The target was the RRM domain of human probable RNA-binding protein 19.

Target sequence: SRLIVKNLPNGMKEERFRQLFAAFGTLTDCSLKFTKDGKFRKFGFIGFKSEEEAQKAQKHFNKSFIDTSRITVEFCKS

Starting minibinder sequence: SPFVEAIVAEAIRIVEENEGEEEEVLRRALEEALADADVEVVEDIMDLYEELGDEGSEIHQMGYNILISIFVRKEEENSN

Computed backbone of the complex, before any changes:
């Protein structure tokens, strides 16, 4: 039930990232990824408590726009 | 590292020369080249690729997204 979200806009903040996805369920994970120098890698992770919540979020956000960026949302493999 | 630089150069070359090719061709090439690479090596490749590539290019972004997917897979394998 963990999603990877790619192609996030450079100005994305963790709180905004969390709020957008929290609308679809209870989050167990929310993180944005940075290099060791602090540069945003423009992707992050969202974990949901249930697979059903994750599926709804994936269908809603995948290939949708945040600001001027068209993001992709994929399930992490286990 | 010479390996990291070589892989990045090859990825950029494939992206530039295969504009009409499907994402799957690039994905196969990168997965094959990085099959035995440590996750840290993949991170270095991902970061260098993004630094050297054309940020405005859809095809460049496609290559970066493939590298992210490989990185995530390697990370999950290390957790097992």
């Amino acid at each position: 039930s963990r999603l990877i979200v790619k192609n996030l806009p450079n100005g994305m903040k963790e709180e905004r990232f969390r709020q957008l996805f929290a609308a679809f369920g209870t989050l167990t994970d929310c993180s944005l990824k940075f290099t060791k120098d602090g540069k945003f890698r423009k992707f992050g992770f969202i974990g949901f408590k249930s697979e059903e919540e994750a599926q709804k979020a994936q269908k809603h956000f995948n290939k949708s726009f945040i600001d001027t960026s068209r993001i992709t949302v994929e399930f992490c493999k286990s | 590292s010479p390996f990291v630089e070589a892989i990045v150069a090859e990825a950029i070359r494939i992206v530039e020369e295969n504009e009409g090719e499907e994402e799957e061709v690039l994905r196969r090439a990168l997965e094959e080249a990085l099959a035995d690479a440590d996750v840290e090596v993949v991170e270095d490749i991902m970061d260098l690729y993004e630094e050297l590539g054309d940020e405005g290019s859809e095809i460049h972004q496609m290559g970066y997204n493939i590298l992210i997917s490989i990185f995530v897979r390697k990370e999950e394998e290390n957790s097992n």

All structures and effects on binding were computed, not measured.

The D47A mutant ranked far below the starting design. Asp47, on binder helix 3, had formed a salt bridge with Arg41 in a target loop. Alanine removed the carboxylate, and the binder could no longer be placed reliably, suggesting that this charge pair helped anchor it.

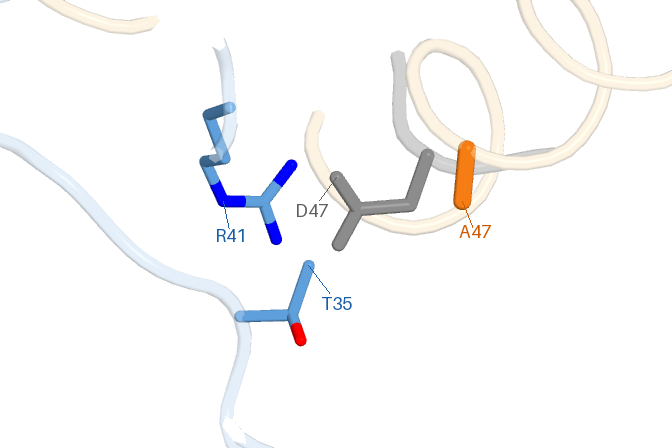
D47A near target Thr35 and Arg41, with the old side chain in gray, the new one in orange and target residues in blue. Only one of the repeated predictions is pictured each time, with dashes for its possible hydrogen bonds; the text follows the consensus of the predictions, so the two can differ.

Q61R came out behind the starting design in the prediction. Gln61, on binder helix 4, had only grazed target Asn7, and the arginine mutant had no dependable binding position. An added positive charge may have been unwelcome at a site rich in lysine and arginine.

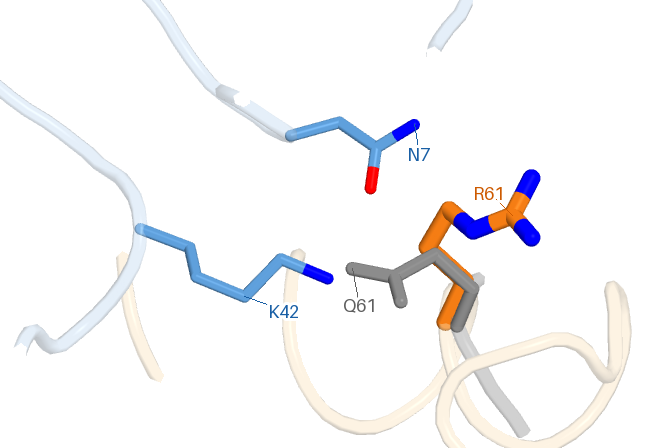
Q61R with target Asn7 and Lys42.

E43F was expected to be a much weaker binder than the start. Glu43, on binder helix 3, had also formed a salt bridge with target Arg41. With phenylalanine the docking became uncertain, so an aromatic ring apparently could not stand in for the charge.

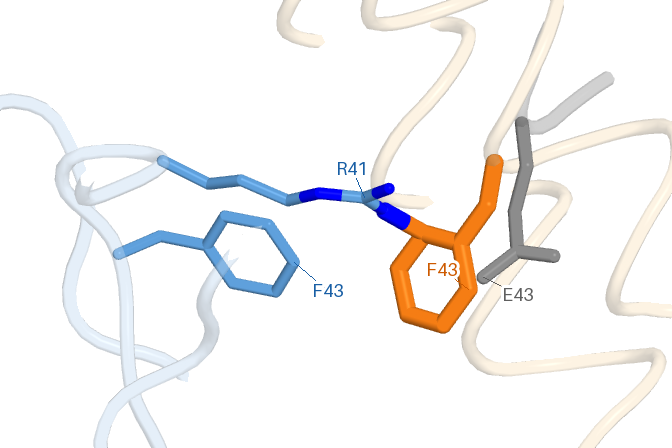
E43F with target Arg41 and Phe43.

The E75W mutant scored far below the start. Binder Glu75, on helix 4, had made no lasting contact with the target, yet replacing it with a bulky indole left no trustworthy model of the complex. The contacts did not explain the loss.

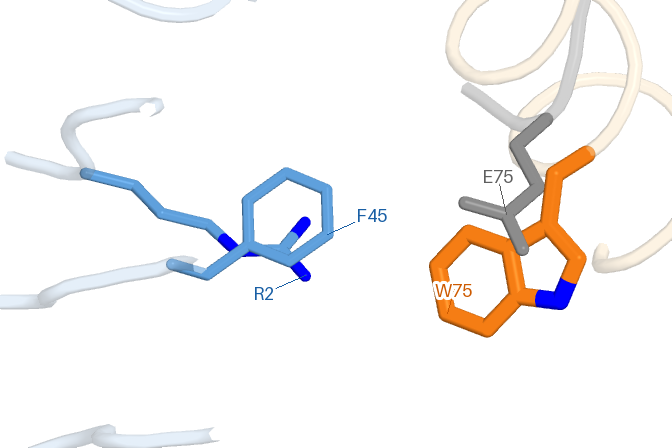
E75W with target Arg2 and Phe45.

E43M was far inferior to the start by the score. Methionine was closer to glutamate in shape and flexibility than phenylalanine had been, but it too gave up the salt bridge to target Arg41 and left the placement unresolved. This pointed to the missing charge as the shared problem.

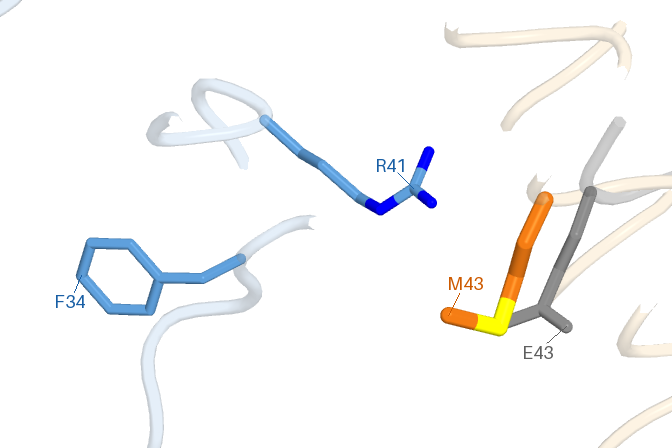
E43M with target Phe34 and Arg41.

Y64W ranked much lower than the start. Tyr64, on binder helix 4, had hydrogen-bonded to the backbone of target Arg41, whereas the mutant found no convincing fit. Tryptophan's larger ring and differently placed donor probably could not reproduce that geometry.

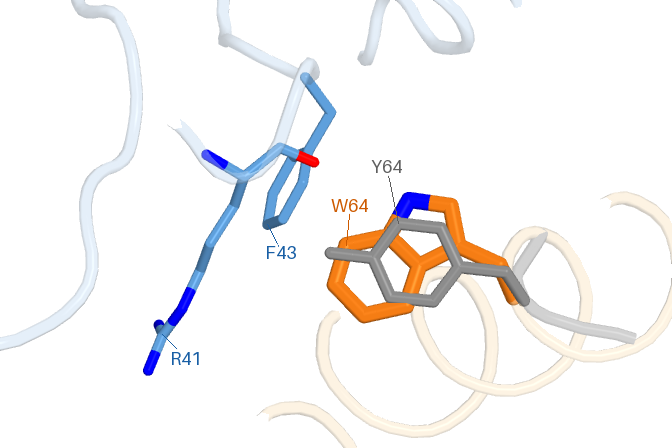
Y64W laid onto the earlier design's pose, with target Arg41 and Phe43.

The double mutant Q61Y/E76R came out far behind the start in the prediction. On binder helix 4, Gln61 had brushed target Asn7 and Glu76 had rested against target Lys77. The mutant could not be docked with confidence. Repulsion between the new arginine and that lysine was plausible, but neither mutation was tested alone.

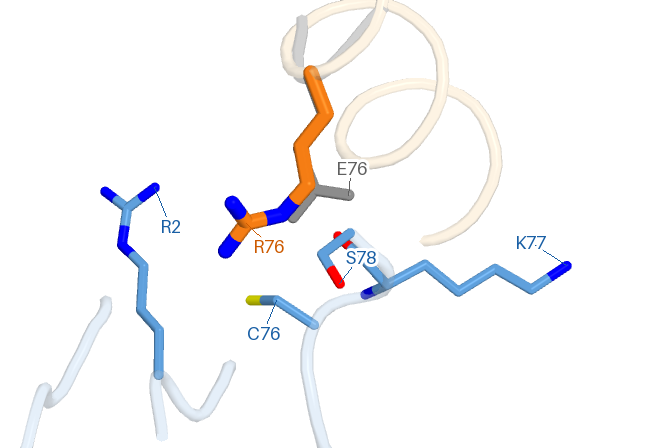
E76R laid onto the earlier design's pose, with target Arg2, Cys76, Lys77 and Ser78.

E50Q scored above the start and became the working design. Glu50, on binder helix 3, had formed a salt bridge with target Lys42, while Gln50 instead hydrogen-bonded to the backbone of target Phe40. Binder Asp47 also gained contact with target Thr35. Unlike a carboxylate, the amide could donate a hydrogen bond, and holding the loop's backbone may have been worth more than pairing with a flexible lysine.

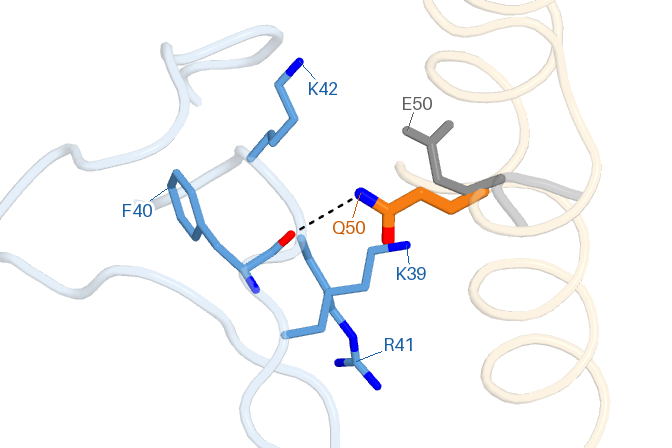
E50Q with target Lys39, Phe40, Arg41 and Lys42.

Adding Q61I gave a mutant that ranked lower than the working design. Binder Gln61 now lay against target Asn7, and isoleucine did the same. The swap removed a polar amide, but the unchanged contact offered no clear reason for the decline.

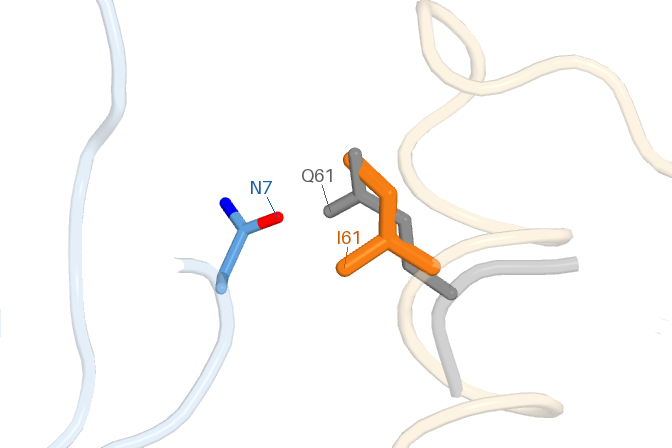
Q61I with target Asn7.

Y64W, repeated with E50Q present, was expected to be a far weaker binder than the working design. It again replaced the tyrosine that bonded to the backbone of target Arg41, and again no reliable complex emerged. The change on helix 3 had not made this position tolerant of tryptophan.

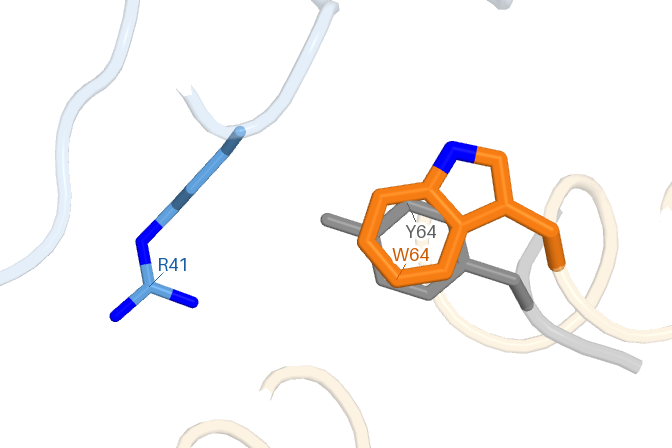
Y64W with target Arg41.

D38S/Q61I came out ahead in the prediction, and both mutations joined E50Q in the working design. Position 38, in a binder loop, had no persistent target contact as aspartate or serine, and Ile61 kept the contact with target Asn7. Elsewhere, binder Glu55 gained a salt bridge to target Lys42, while binder Phe71 lost its packing against target Phe43. Since Q61I alone had ranked lower, D38S made the difference in this background, perhaps indirectly through the loop's shape or charge. Whether it would have helped alone was not tested.

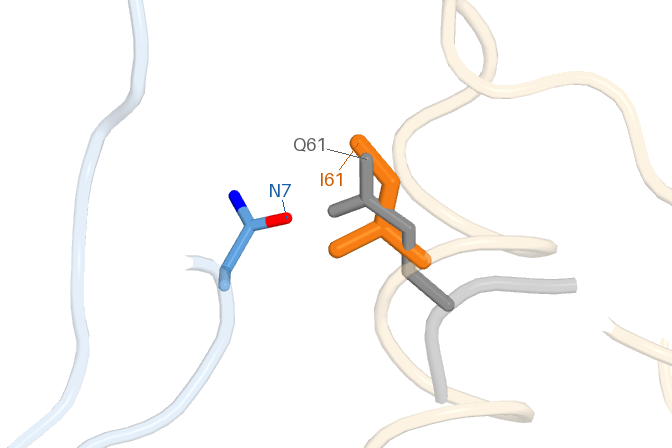
Q61I from the double mutant, with target Asn7.

V72M was far inferior to the new working design by the score. Val72, on binder helix 4, had packed against Phe45 on a target strand, and with methionine the binder's position became uncertain. The longer, more flexible side chain was still hydrophobic, so a compact shape seemed to matter here.

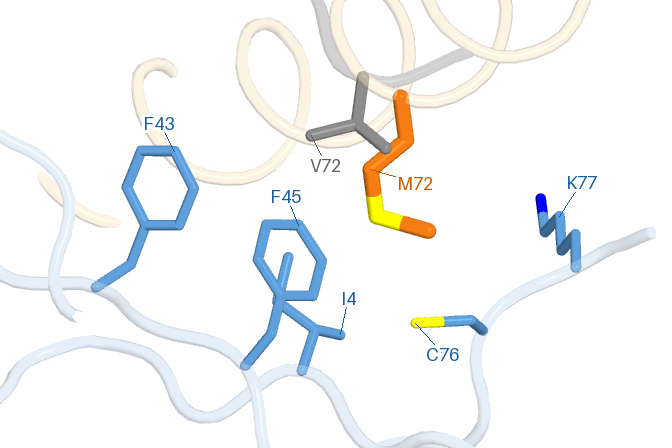
V72M with target Ile4, Phe43, Phe45, Cys76 and Lys77.

The E55V/E58A mutant scored below the working design. Glu55, in a binder loop, had made a hydrogen bond to target Asn10 and a salt bridge to target Lys42, and valine kept neither. Position 58, on helix 4, had no stable target contact before or after. Losing the Glu55 interactions was the likelier cause, although the mutations were not separated.

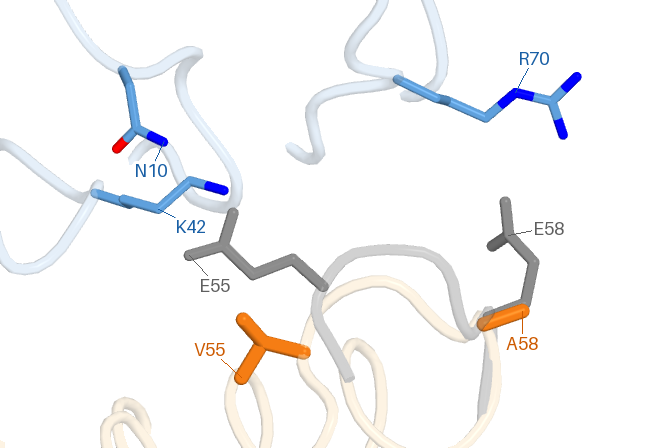
E55V/E58A with target Asn10, Lys42 and Arg70.

F71S ranked far below the working design. Phe71, on binder helix 4, had by then only skimmed target Arg41, and serine made no lasting contact. However, the binder shifted, its Met46 came away from target Arg41, and its Glu55 lost the bridge to target Lys42. The large ring may have supported the binding orientation despite its light direct contact.

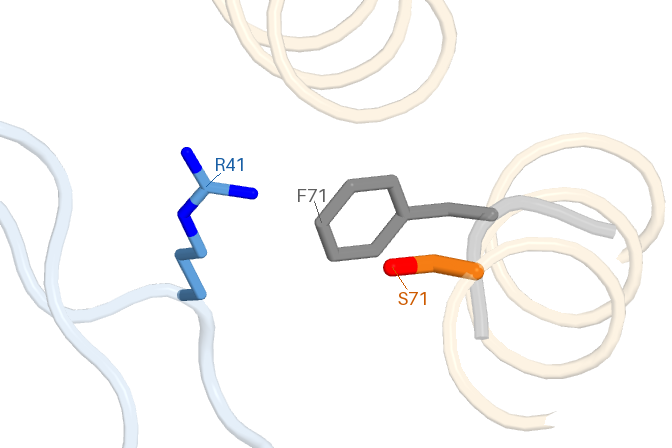
F71S with target Arg41.

With E43W, the prediction put the mutant far behind the working design. Glutamate had both packed against target Arg41 and paired with its charge, whereas tryptophan lay against target Arg41 and Phe43 with no salt bridge. Binder Ile68 gained contact with target Ile4, but binder Met46 lost contact with target Arg41. As the earlier replacements had suggested, hydrophobic surface seemed a poor substitute for this carboxylate.

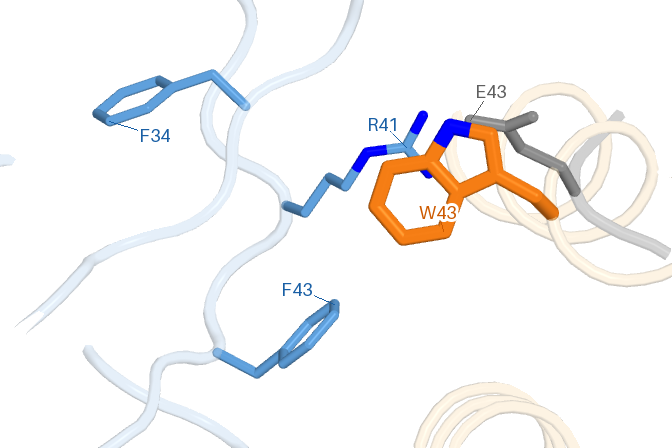
E43W with target Phe34, Arg41 and Phe43.

E58Y/Y64F scored far below the working design. Binder Glu58 had no sustained contact with the target, while binder Tyr64 had bonded to the backbone of target Arg41. Phenylalanine kept the ring but lacked the hydroxyl, and the mutant could not be positioned with any certainty. Losing that hydrogen bond was the simplest explanation, though a contribution from E58Y could not be excluded.

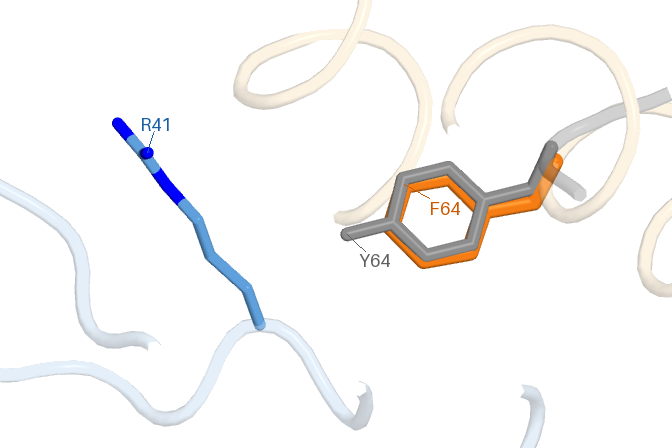
Y64F from the double mutant, with target Arg41.

Q50Y was expected to be a much weaker binder than the working design. Tyrosine traded the hydrogen bond with the backbone of target Phe40 for packing against target Lys39 and Lys42, and the salt bridge from binder Glu55 to Lys42 disappeared. The ring probably disrupted the polar contacts along this target loop.

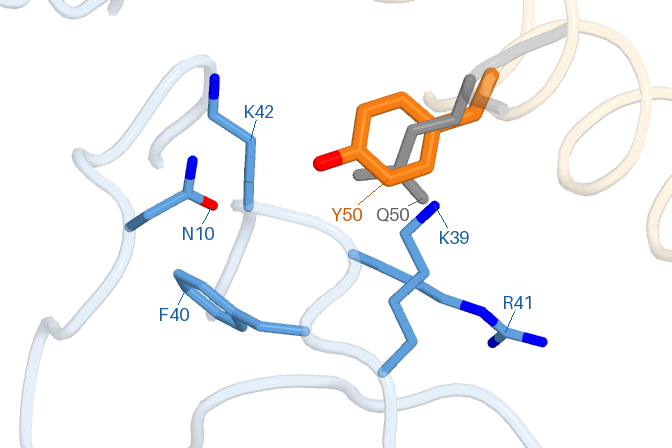
Q50Y with target Asn10, Lys39, Phe40, Arg41 and Lys42.

The E43Y/E55H mutant ranked much lower than the working design. It removed two binder carboxylates: Glu43, which had paired with target Arg41, and Glu55, which had engaged target Asn10 and Lys42. No dependable binding arrangement remained. The result fitted a need for acidic partners along this basic loop, but the loss could not be divided between the mutations.

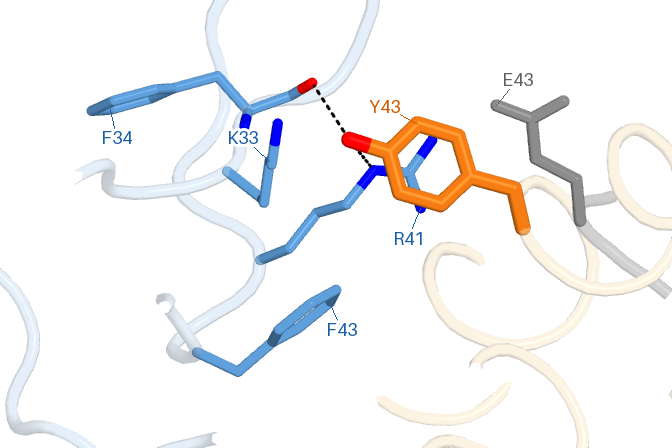
E43Y from the double mutant, with target Lys33, Phe34, Arg41 and Phe43.

P2M was superior to the working design by the score and was kept. Position 2, on binder helix 1, made no lasting target contact as proline or methionine, so the contacts did not account for the gain. An indirect effect on the start of the helix was possible.

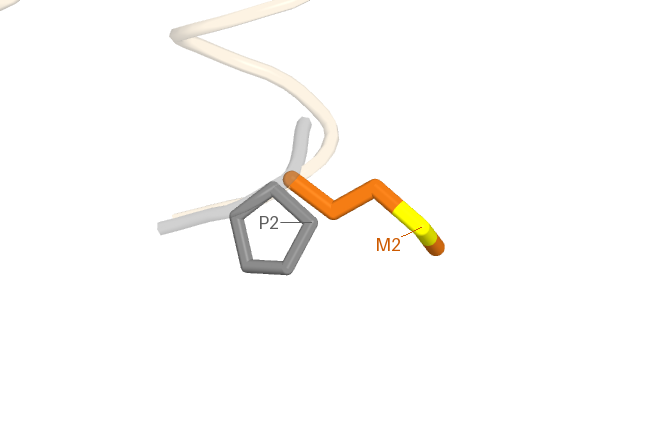
P2M, with no target residue close enough to be drawn.

The best design overall carried P2M/D38S/E50Q/Q61I. It ranked far above the start, and its interface was predicted with confidence.

Final sequence: SMFVEAIVAEAIRIVEENEGEEEEVLRRALEEALADASVEVVEDIMDLYQELGDEGSEIHIMGYNILISIFVRKEEENSN

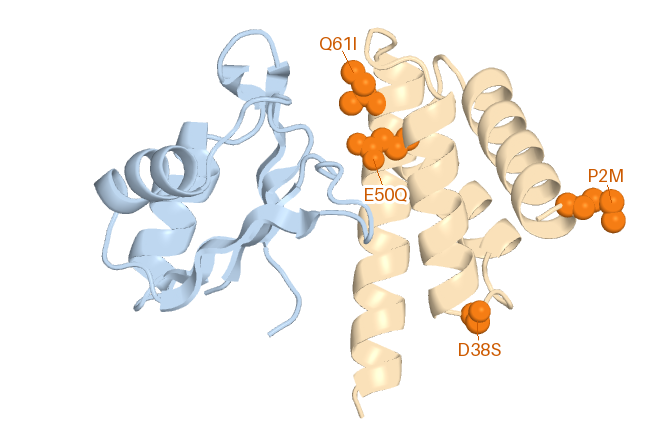
The whole final complex, with the target in pale blue, the binder in pale orange and the side chains that differ from the start as orange spheres.

The predictions favored a binder that met the target's basic loop with well-placed acids and hydrogen bonds to its backbone. Binder Glu43 and Asp47 paired with target Arg41, with binder Met46 packed alongside, and binder Glu55 reached target Lys42 and Asn10. The backbone bonds came from binder Gln50 to target Phe40 and from binder Tyr64 to target Arg41. More negative charge was not always preferred, since glutamine outranked glutamate at position 50.

Against the target's strands, the favored design used branched hydrophobic side chains, with binder Ile68 on target Lys6 and Phe43 and the compact binder Val72 on target Phe45. Binder Asn65 and Ser69 added hydrogen bonds to target Lys6, and binder Ile61 rested on target Asn7 just beyond the strand. Binder positions 46, 65, 68 and 69 were never varied, nor was binder Glu23, which sat near the like charge of target Glu74.

The predictions disfavored replacing the acids at binder positions 43 and 47, and probably 55, with hydrophobic residues. They also went against tyrosine at 50, arginine at 61, tryptophan at 64 or 75, serine at 71 and methionine at 72. Where a large ring gained packing at the cost of a salt bridge or backbone hydrogen bond, they favored keeping the polar contact.